Point mutations in a minibinder against an SRPBCC family protein

The target is an SRPBCC family protein from Gammaproteobacteria.

Target sequence: MHKIVVSTVANVSMEQAWARLSDLSQAHQYVPDLTGTEITTENKQGVGASRYVYSNRAPLIETVTEWHEGQGFKLKLHNDQDDTVPPLFTRATFEYALQAEGEQQTRLTNTFEFEMKWGAFGNLLIKLAKPQVRALQEQIVAGQRLYYETGNKAPRDDVVALLKAGAVDGH

Starting binder sequence: MSEEERELRERFKELVKRLYEKFNGPGAKMSEEAAEEVLEFFDNYFNDEAEEEFVRRVEKALR

Here is the predicted structure of the unmutated complex.
Amino acid sequence: MHKIVVSTVANVSMEQAWARLSDLSQAHQYVPDLTGTEITTENKQGVGASRYVYSNRAPLIETVTEWHEGQGFKLKLHNDQDDTVPPLFTRATFEYALQAEGEQQTRLTNTFEFEMKWGAFGNLLIKLAKPQVRALQEQIVAGQRLYYETGNKAPRDDVVALLKAGAVDGH
Amino acid sequence: MSEEERELRERFKELVKRLYEKFNGPGAKMSEEAAEEVLEFFDNYFNDEAEEEFVRRVEKALR
């Protein structure tokens, strides 16, 4: 079991953050390298809602497994509709969580949990890749903050500047 | 795919196979199919900068 937790505080109300986060069609506004998002299920929110996230690579599928109205949700990551996990993962889940810290301050906390194929060797591979996995997670939560605050996808330079300022906490 | 890209992909797989042998001890061999699966994972989920940093960390671990 591997777990990466990142967080930052966005200068928006919890209601404003939730309005942005709960629109499942918008992952490409804050996840680096995504070019599009397409909800594929009739329900657009809640448990069982599912989406393709597009890049220059094979699409990844994200399916809601937990929905906490106004507060967050949890996704499973998979490659196809029969629940096949990406090549080296045996399980991969991503959780978005919001917590009010003031009237116009909302803490965004993202948790990426995963298990690796091939036992101890898979764990070695991911240990060597962990800084890159963490960097991606930090970019996502920084991108979320900037997207929520401005209403637009942030330029890469703005995301980098936020990270250099130490605005993102990680574990 | 260019010849340069093919050579880089073969180099990546060779490094992963060497890491496997070092980790599991003399005589342990990773199959070509398994090495290809590692390459596919990195191709699908990491950008070029992240892959290059991973390669550097593998090379350090092999020393």
């Amino acid at each position: 079991m591997h777990k990466i937790v990142v967080s930052t505080v966005a200068n928006v109300s919890m209601e404003q953050a939730w309005a942005r986060l709960s629109d499942l069609s918008q992952a490409h506004q804050y996840v680096p390298d995504l070019t599009g998002t397409e909800i594929t299920t009739e329900n657009k929110q809640g448990v069982g809602a599912s989406r393709y996230v597009y890049s220059n690579r094979a699409p990844l599928i994200e399916t809601v497994t937990e929905w906490h109205e106004g507060q967050g949700f949890k996704l499973k990551l998979h490659n196809d509709q029969d629940d096949t996990v990406p090549p080296l993962f045996t399980r991969a889940t991503f959780e978005y969580a919001l917590q009010a810290e003031g009237e116009q301050q909302t803490r965004l906390t993202n948790t990426f949990e995963f298990e690796m194929k091939w036992g101890a060797f898979g764990n070695l591979l991911i240990k060597l890749a962990k800084p890159q996995v963490r960097a991606l997670q930090e970019q996502i939560v920084a991108g979320q903050r900037l997207y929520y605050e401005t209403g637009n996808k942030a330029p890469r330079d703005d995301v980098v500047a936020l990270l250099k300022a130490g605005a993102v906490d990680g574990h | 795919m260019s010849e340069e890209e093919r050579e880089l992909r073969e180099r990546f797989k060779e490094l992963v196979k060497r890491l496997y042998e070092k980790f599991n001890g003399p005589g342990a061999k990773m199959s070509e199919e398994a090495a290809e699966e590692v390459l596919e994972f990195f191709d699908n989920y990491f950008n070029d900068e992240a892959e290059e940093e991973f390669v550097r960390r593998v090379e350090k671990a092999l020393r």

All structures and effects on binding described here are computed predictions, and none has been measured.

1. F23M is predicted to weaken binding greatly relative to the starting design, which serves as the initial template. Binder F23 lies in helix 1, against A120, F121 and L124 of a target helix. Methionine reaches the same three residues, so the difference probably lies in the quality of the fit: a flexible chain covers this nonpolar patch less well than a flat, rigid ring. The mutation is not kept.

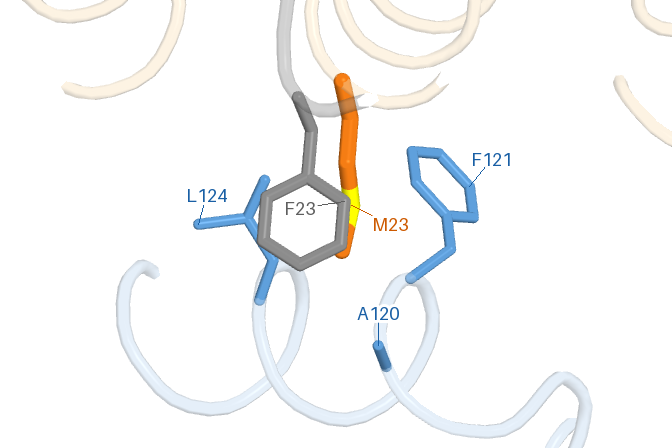
F23M beside target A120, F121 and L124, with the old side chain in gray, the new one in orange and target residues in blue. Each close-up shows one of several predicted models, with close polar atoms joined by dashes; a bond that most other predictions lack is treated as absent in the text.

2. Y45F ranks better than the template. In binder helix 2, the tyrosine contacts target L60, P86 and P87 and forms a hydrogen bond with target N79. Phenylalanine gives up N79 and P87 but adds target L77 and F89, suggesting that without its hydroxyl the ring settles into more hydrophobic surroundings. Binder D43 and E51 also gain salt bridges to target R57. This variant becomes the template.

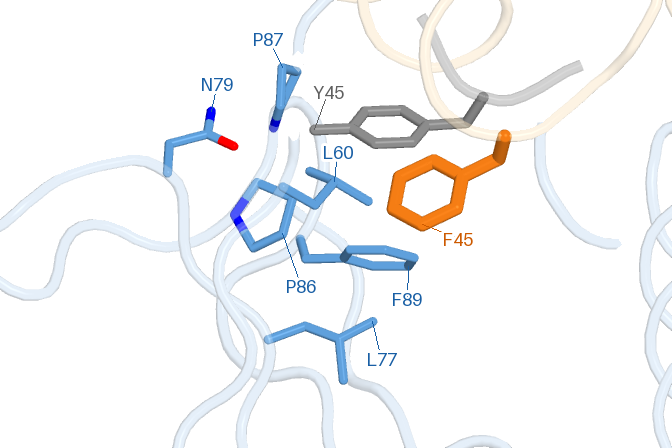
Y45F with target L60, L77, N79, P86, P87 and F89.

3. Y20K/F45M is expected to be a much weaker binder. In the template, Y20 of helix 1 rests against target F121, and F45 sits among target L60, L77, P86 and F89. The variant cannot be placed reliably on the target, so its new contacts are unknown. Two aromatic rings leave nonpolar sites at once, one replaced by a charge, and either change could be responsible. Both are discarded.

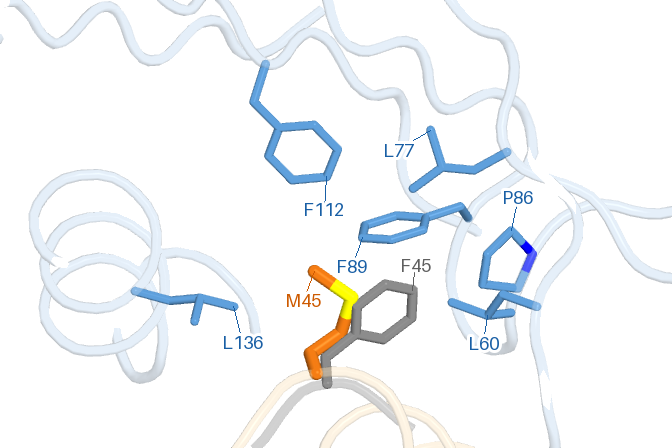
F45M with target L60, L77, P86, F89, F112 and L136.

4. With F41M/F42W, the design ranks far worse. Both helix 2 positions retain their partners: target P87, L88 and F89 for residue 41, and target A129 for residue 42. However, binder E37 loses contact with target K117 and W118, and binder F46 loses its backbone hydrogen bond to target R57. Reshaping these adjacent side chains may shift the helix, though their effects cannot be separated. The template is unchanged.

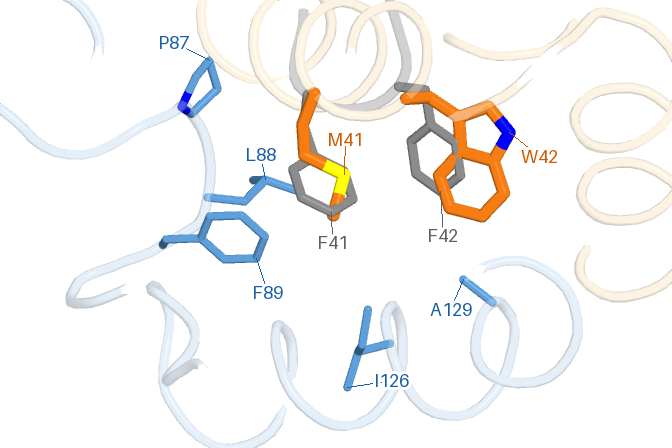
F41M/F42W with target P87, L88, F89, I126 and A129.

5. E49P is predicted to weaken binding. E49, near the start of binder helix 3, only grazes target R156 in this template, and proline makes no persistent contact with the target. The mutation removes a negative charge near an arginine and constrains the backbone, which might explain why the nearby salt bridge from binder E51 to target R57 disappears. Glutamate stays.

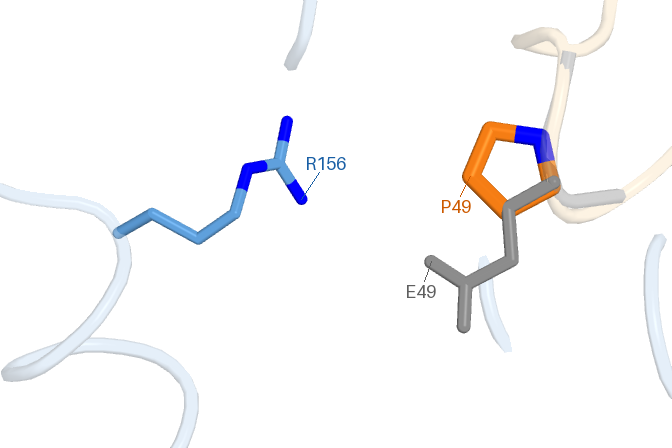
E49P near target R156.

6. D48G ranks worse. The aspartate at the beginning of helix 3 forms a salt bridge with target R57, which glycine cannot replace. The bridge from binder D43 to the same arginine also goes, as do the contacts of binder E37 with target K117 and W118. New nonpolar contacts from binder F41 and F42 apparently do not make up for these losses, and D48 is retained.

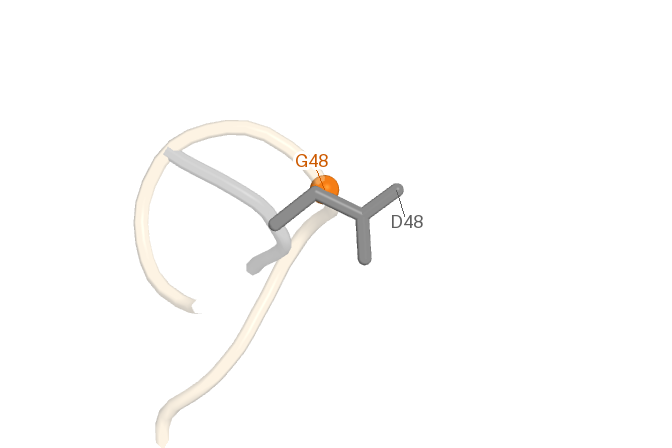
D48G, with the old binder laid onto the new pose and no target residue close enough to be drawn.

7. F23Y/M30I is expected to be a weaker binder than the template. Tyrosine keeps the contacts of F23 with target A120, F121 and L124. In the loop after binder helix 1, M30 spans target W118 and F121, whereas the shorter, branched isoleucine reaches only F121. The lost tryptophan contact is a plausible cause, but this variant alone cannot apportion the effect. The pair is not adopted.

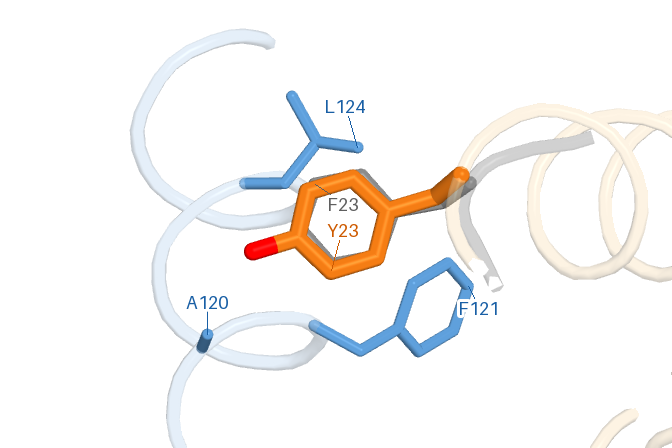
F23Y with target A120, F121 and L124.

8. For E51Y, the prediction is much weaker binding. The helix 3 glutamate pairs with target R57, while tyrosine finds no lasting partner, and the positively charged binder R9 now lies close to that arginine. Binder L19, F45 and R57 also lose contact with target L124, P86 and L128, respectively. An attractive charge pair appears to give way to a repulsive one in a shifted pose. The template keeps E51.

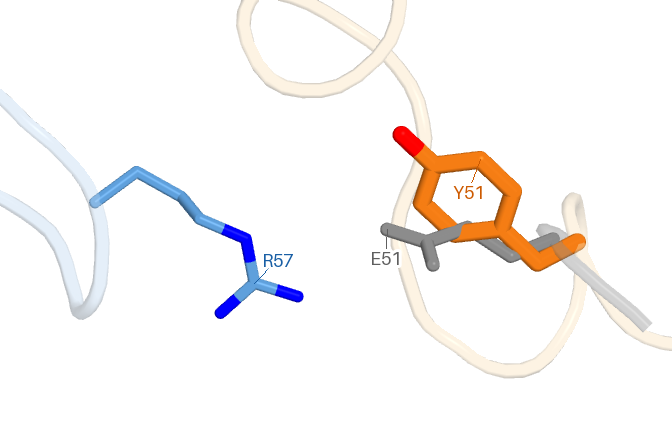
E51Y near target R57.

9. V58N ranks far worse. Valine and asparagine alike make only marginal contact with target L128 from binder helix 3. The larger changes are indirect: binder L19 separates from target F121 and L124, and binder R57 loses its hydrogen bond to the backbone of target L128. Valine may help hold the binder's helices together, a role poorly suited to a polar amide. The mutation is dropped.

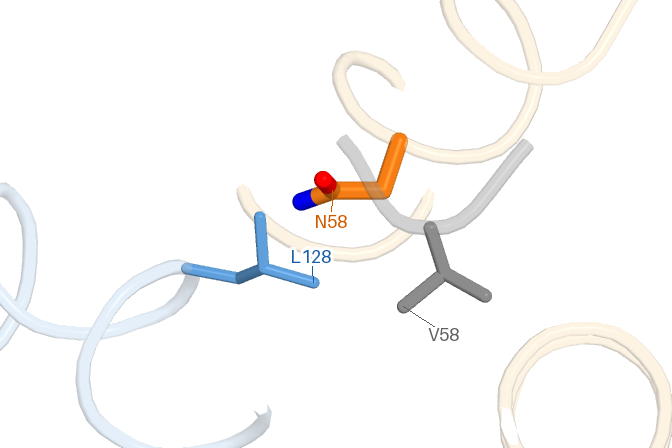
V58N near target L128.

10. V16A is predicted to weaken binding sharply. V16 in binder helix 1 has only slight contact with target F121, yet the alanine variant yields no dependable model of the complex. So small a contact does not explain the result. One possibility is that the two missing methyl groups leave a gap beneath the binding face, near binder L19 and Y20. Valine remains.

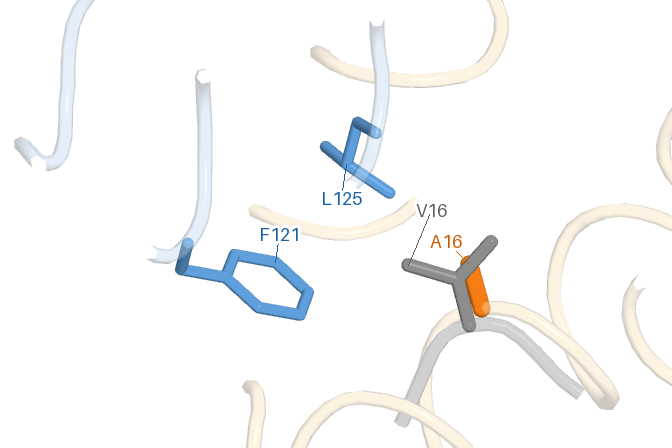
V16A near target F121 and L125.

11. F46W is expected to be a weaker binder. From the loop between binder helices 2 and 3, F46 lies against target Q132 and V133, and its backbone forms a hydrogen bond with target R57. Tryptophan preserves that bond and the V133 contact but loses Q132. The larger ring seems to fit this part of the target helix less well, and it is not carried forward.

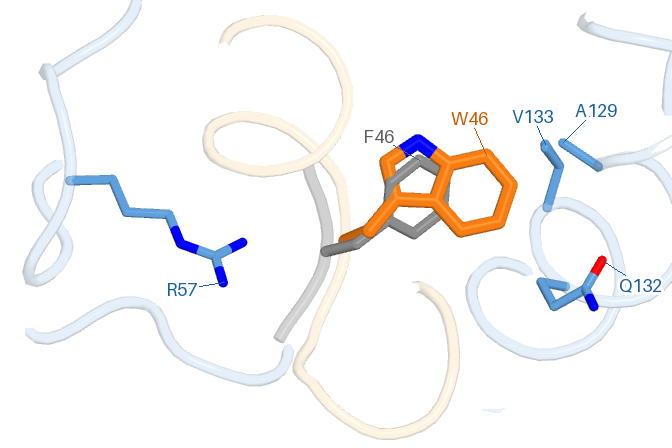
F46W with target R57, A129, Q132 and V133.

12. D48Y ranks far worse than the template. Like glycine in variant 6, tyrosine forfeits the salt bridge to target R57 without a stable contact in return, and binder E37 again parts from target K117 and W118. Binder R57 also loses its nonpolar contact with target L128. That a tiny and a bulky replacement both rank lower suggests that aspartate's charge, or its suitability for the start of a helix, is what matters. D48 stays.

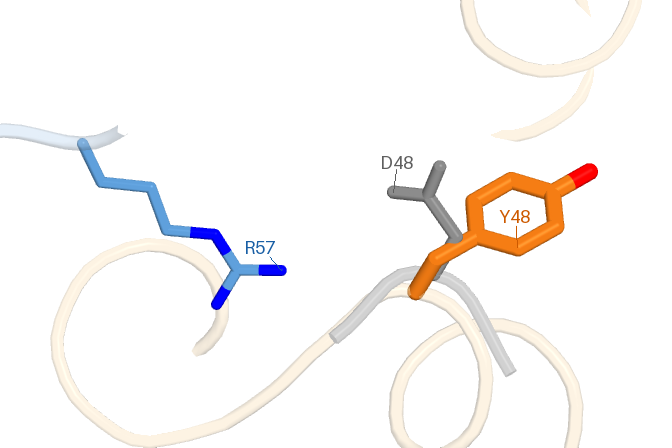
D48Y near target R57.

13. N44A is predicted to weaken binding. Asparagine, late in binder helix 2, rests against target L60, which alanine scarcely reaches. Although alanine generally favors helices, it probably leaves too little side chain here to meet the target. The template is retained.

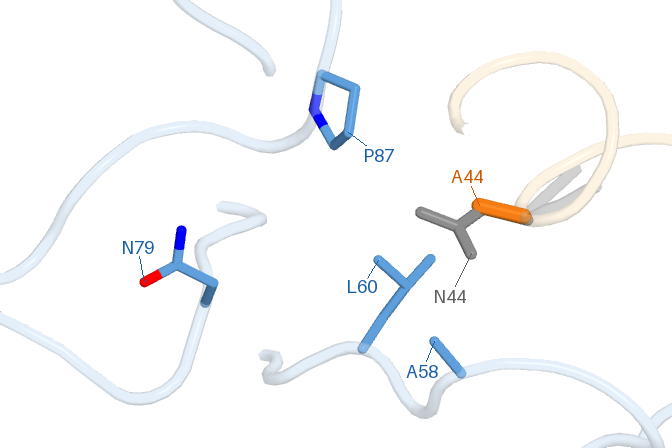
N44A with target A58, L60, N79 and P87.

14. E53D ranks worse. Both acids contact target Q132 from binder helix 3, but in the variant binder D48 and E51 lose their salt bridges to target R57. Aspartate is shorter and less favorable within a helix, so it may disturb the segment that presents those charges. Glutamate is kept.

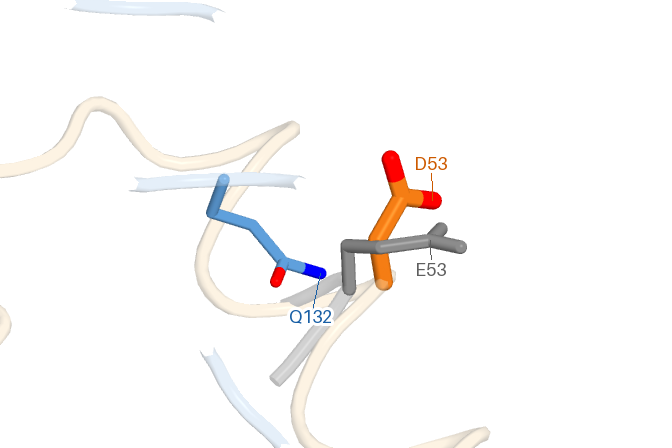
E53D beside target Q132.

15. A34N/N44Q is expected to be a stronger binder. At position 34, early in helix 2, asparagine contacts target W118 as alanine does. At position 44, glutamine trades the contact with target L60 for a hydrogen bond to target N79, the residue that tyrosine 45 engages in the starting design. The extra methylene plausibly brings the amide within reach, although neither mutation is tested alone. Both enter the template.

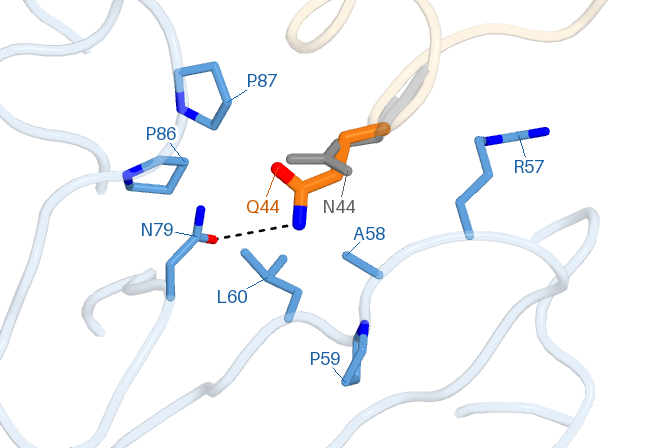
N44Q with target R57, A58, P59, L60, N79, P86 and P87.

16. F23Y, now on its own, is predicted to strengthen binding. The ring still covers target A120, F121 and L124, and no new hydrogen bond appears, so the contacts do not explain the gain. The result fits the aromatic preference inferred from variant 1. It also points to M30I as the liability in variant 7, with the caveat that the template has since changed. Y23 is carried forward.

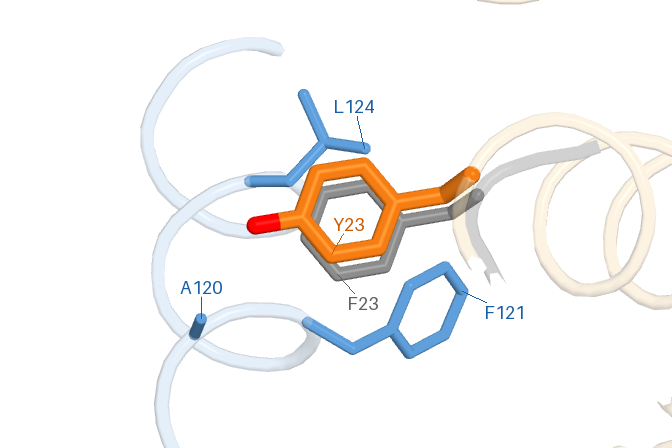
F23Y against target A120, F121 and L124.

17. V58A ranks worse. Alanine, like valine, is at the very edge of contact with target L128, and binder D43 even gains a backbone hydrogen bond to target R57, so the interface offers no clear cause. Together with variant 9, this suggests that position 58 needs nonpolar bulk to support the binder's own fold. The template stands.

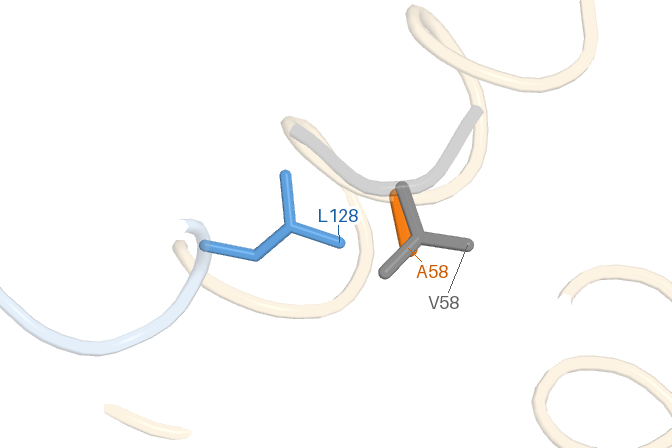
V58A near target L128.

The best design overall is variant 16, which carries F23Y/A34N/N44Q/Y45F. It ranks far better than the starting design, and its interface is modelled with confidence.

Final binder sequence: MSEEERELRERFKELVKRLYEKYNGPGAKMSEENAEEVLEFFDQFFNDEAEEEFVRRVEKALR

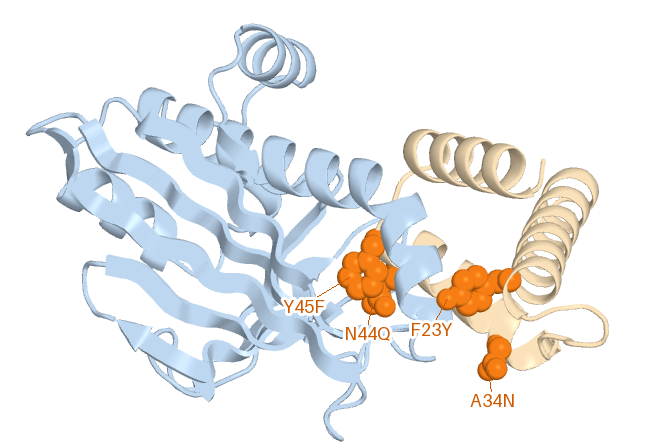
The final complex, with the target in pale blue, the binder in pale orange and side chains that differ from the start as orange spheres.

The predictions favor a binder that covers two largely nonpolar regions of this target. The first, target W118 and the helix running from A120 to V133, is met by binder L19, Y20, Y23, M30, V38, F46 and F54. Here the preferences are an aromatic ring at 23, with tyrosine ahead of phenylalanine, phenylalanine over tryptophan at 46, and probably the reach of methionine at 30. The second, target L60 and the P86 to F89 loop, is met chiefly by binder F41 and F45, with phenylalanine favored over tyrosine at 45.

Around these regions, the predictions favor polar side chains long enough to reach their partners. In the final model, binder Q44, introduced together with N34, forms a hydrogen bond with target N79. Binder E37 and E49 pair with target K117 and R156, E53 lies against target Q132, and binder R57 bonds to the backbone of target L128. Acidic residues at binder 48 and 51 are also favored, although their salt bridges to target R57, seen in an earlier template, are not among the final model's main contacts.

The changes predicted to be unfavorable include replacing interface rings with flexible chains, enlarging the phenylalanines to tryptophan, removing the acids at the start of helix 3, and shortening residues 44 or 53, though some of these appear only in pairs. The predictions also favor keeping valine at binder positions 16 and 58, which make little contact with the target but appear to support the residues that do.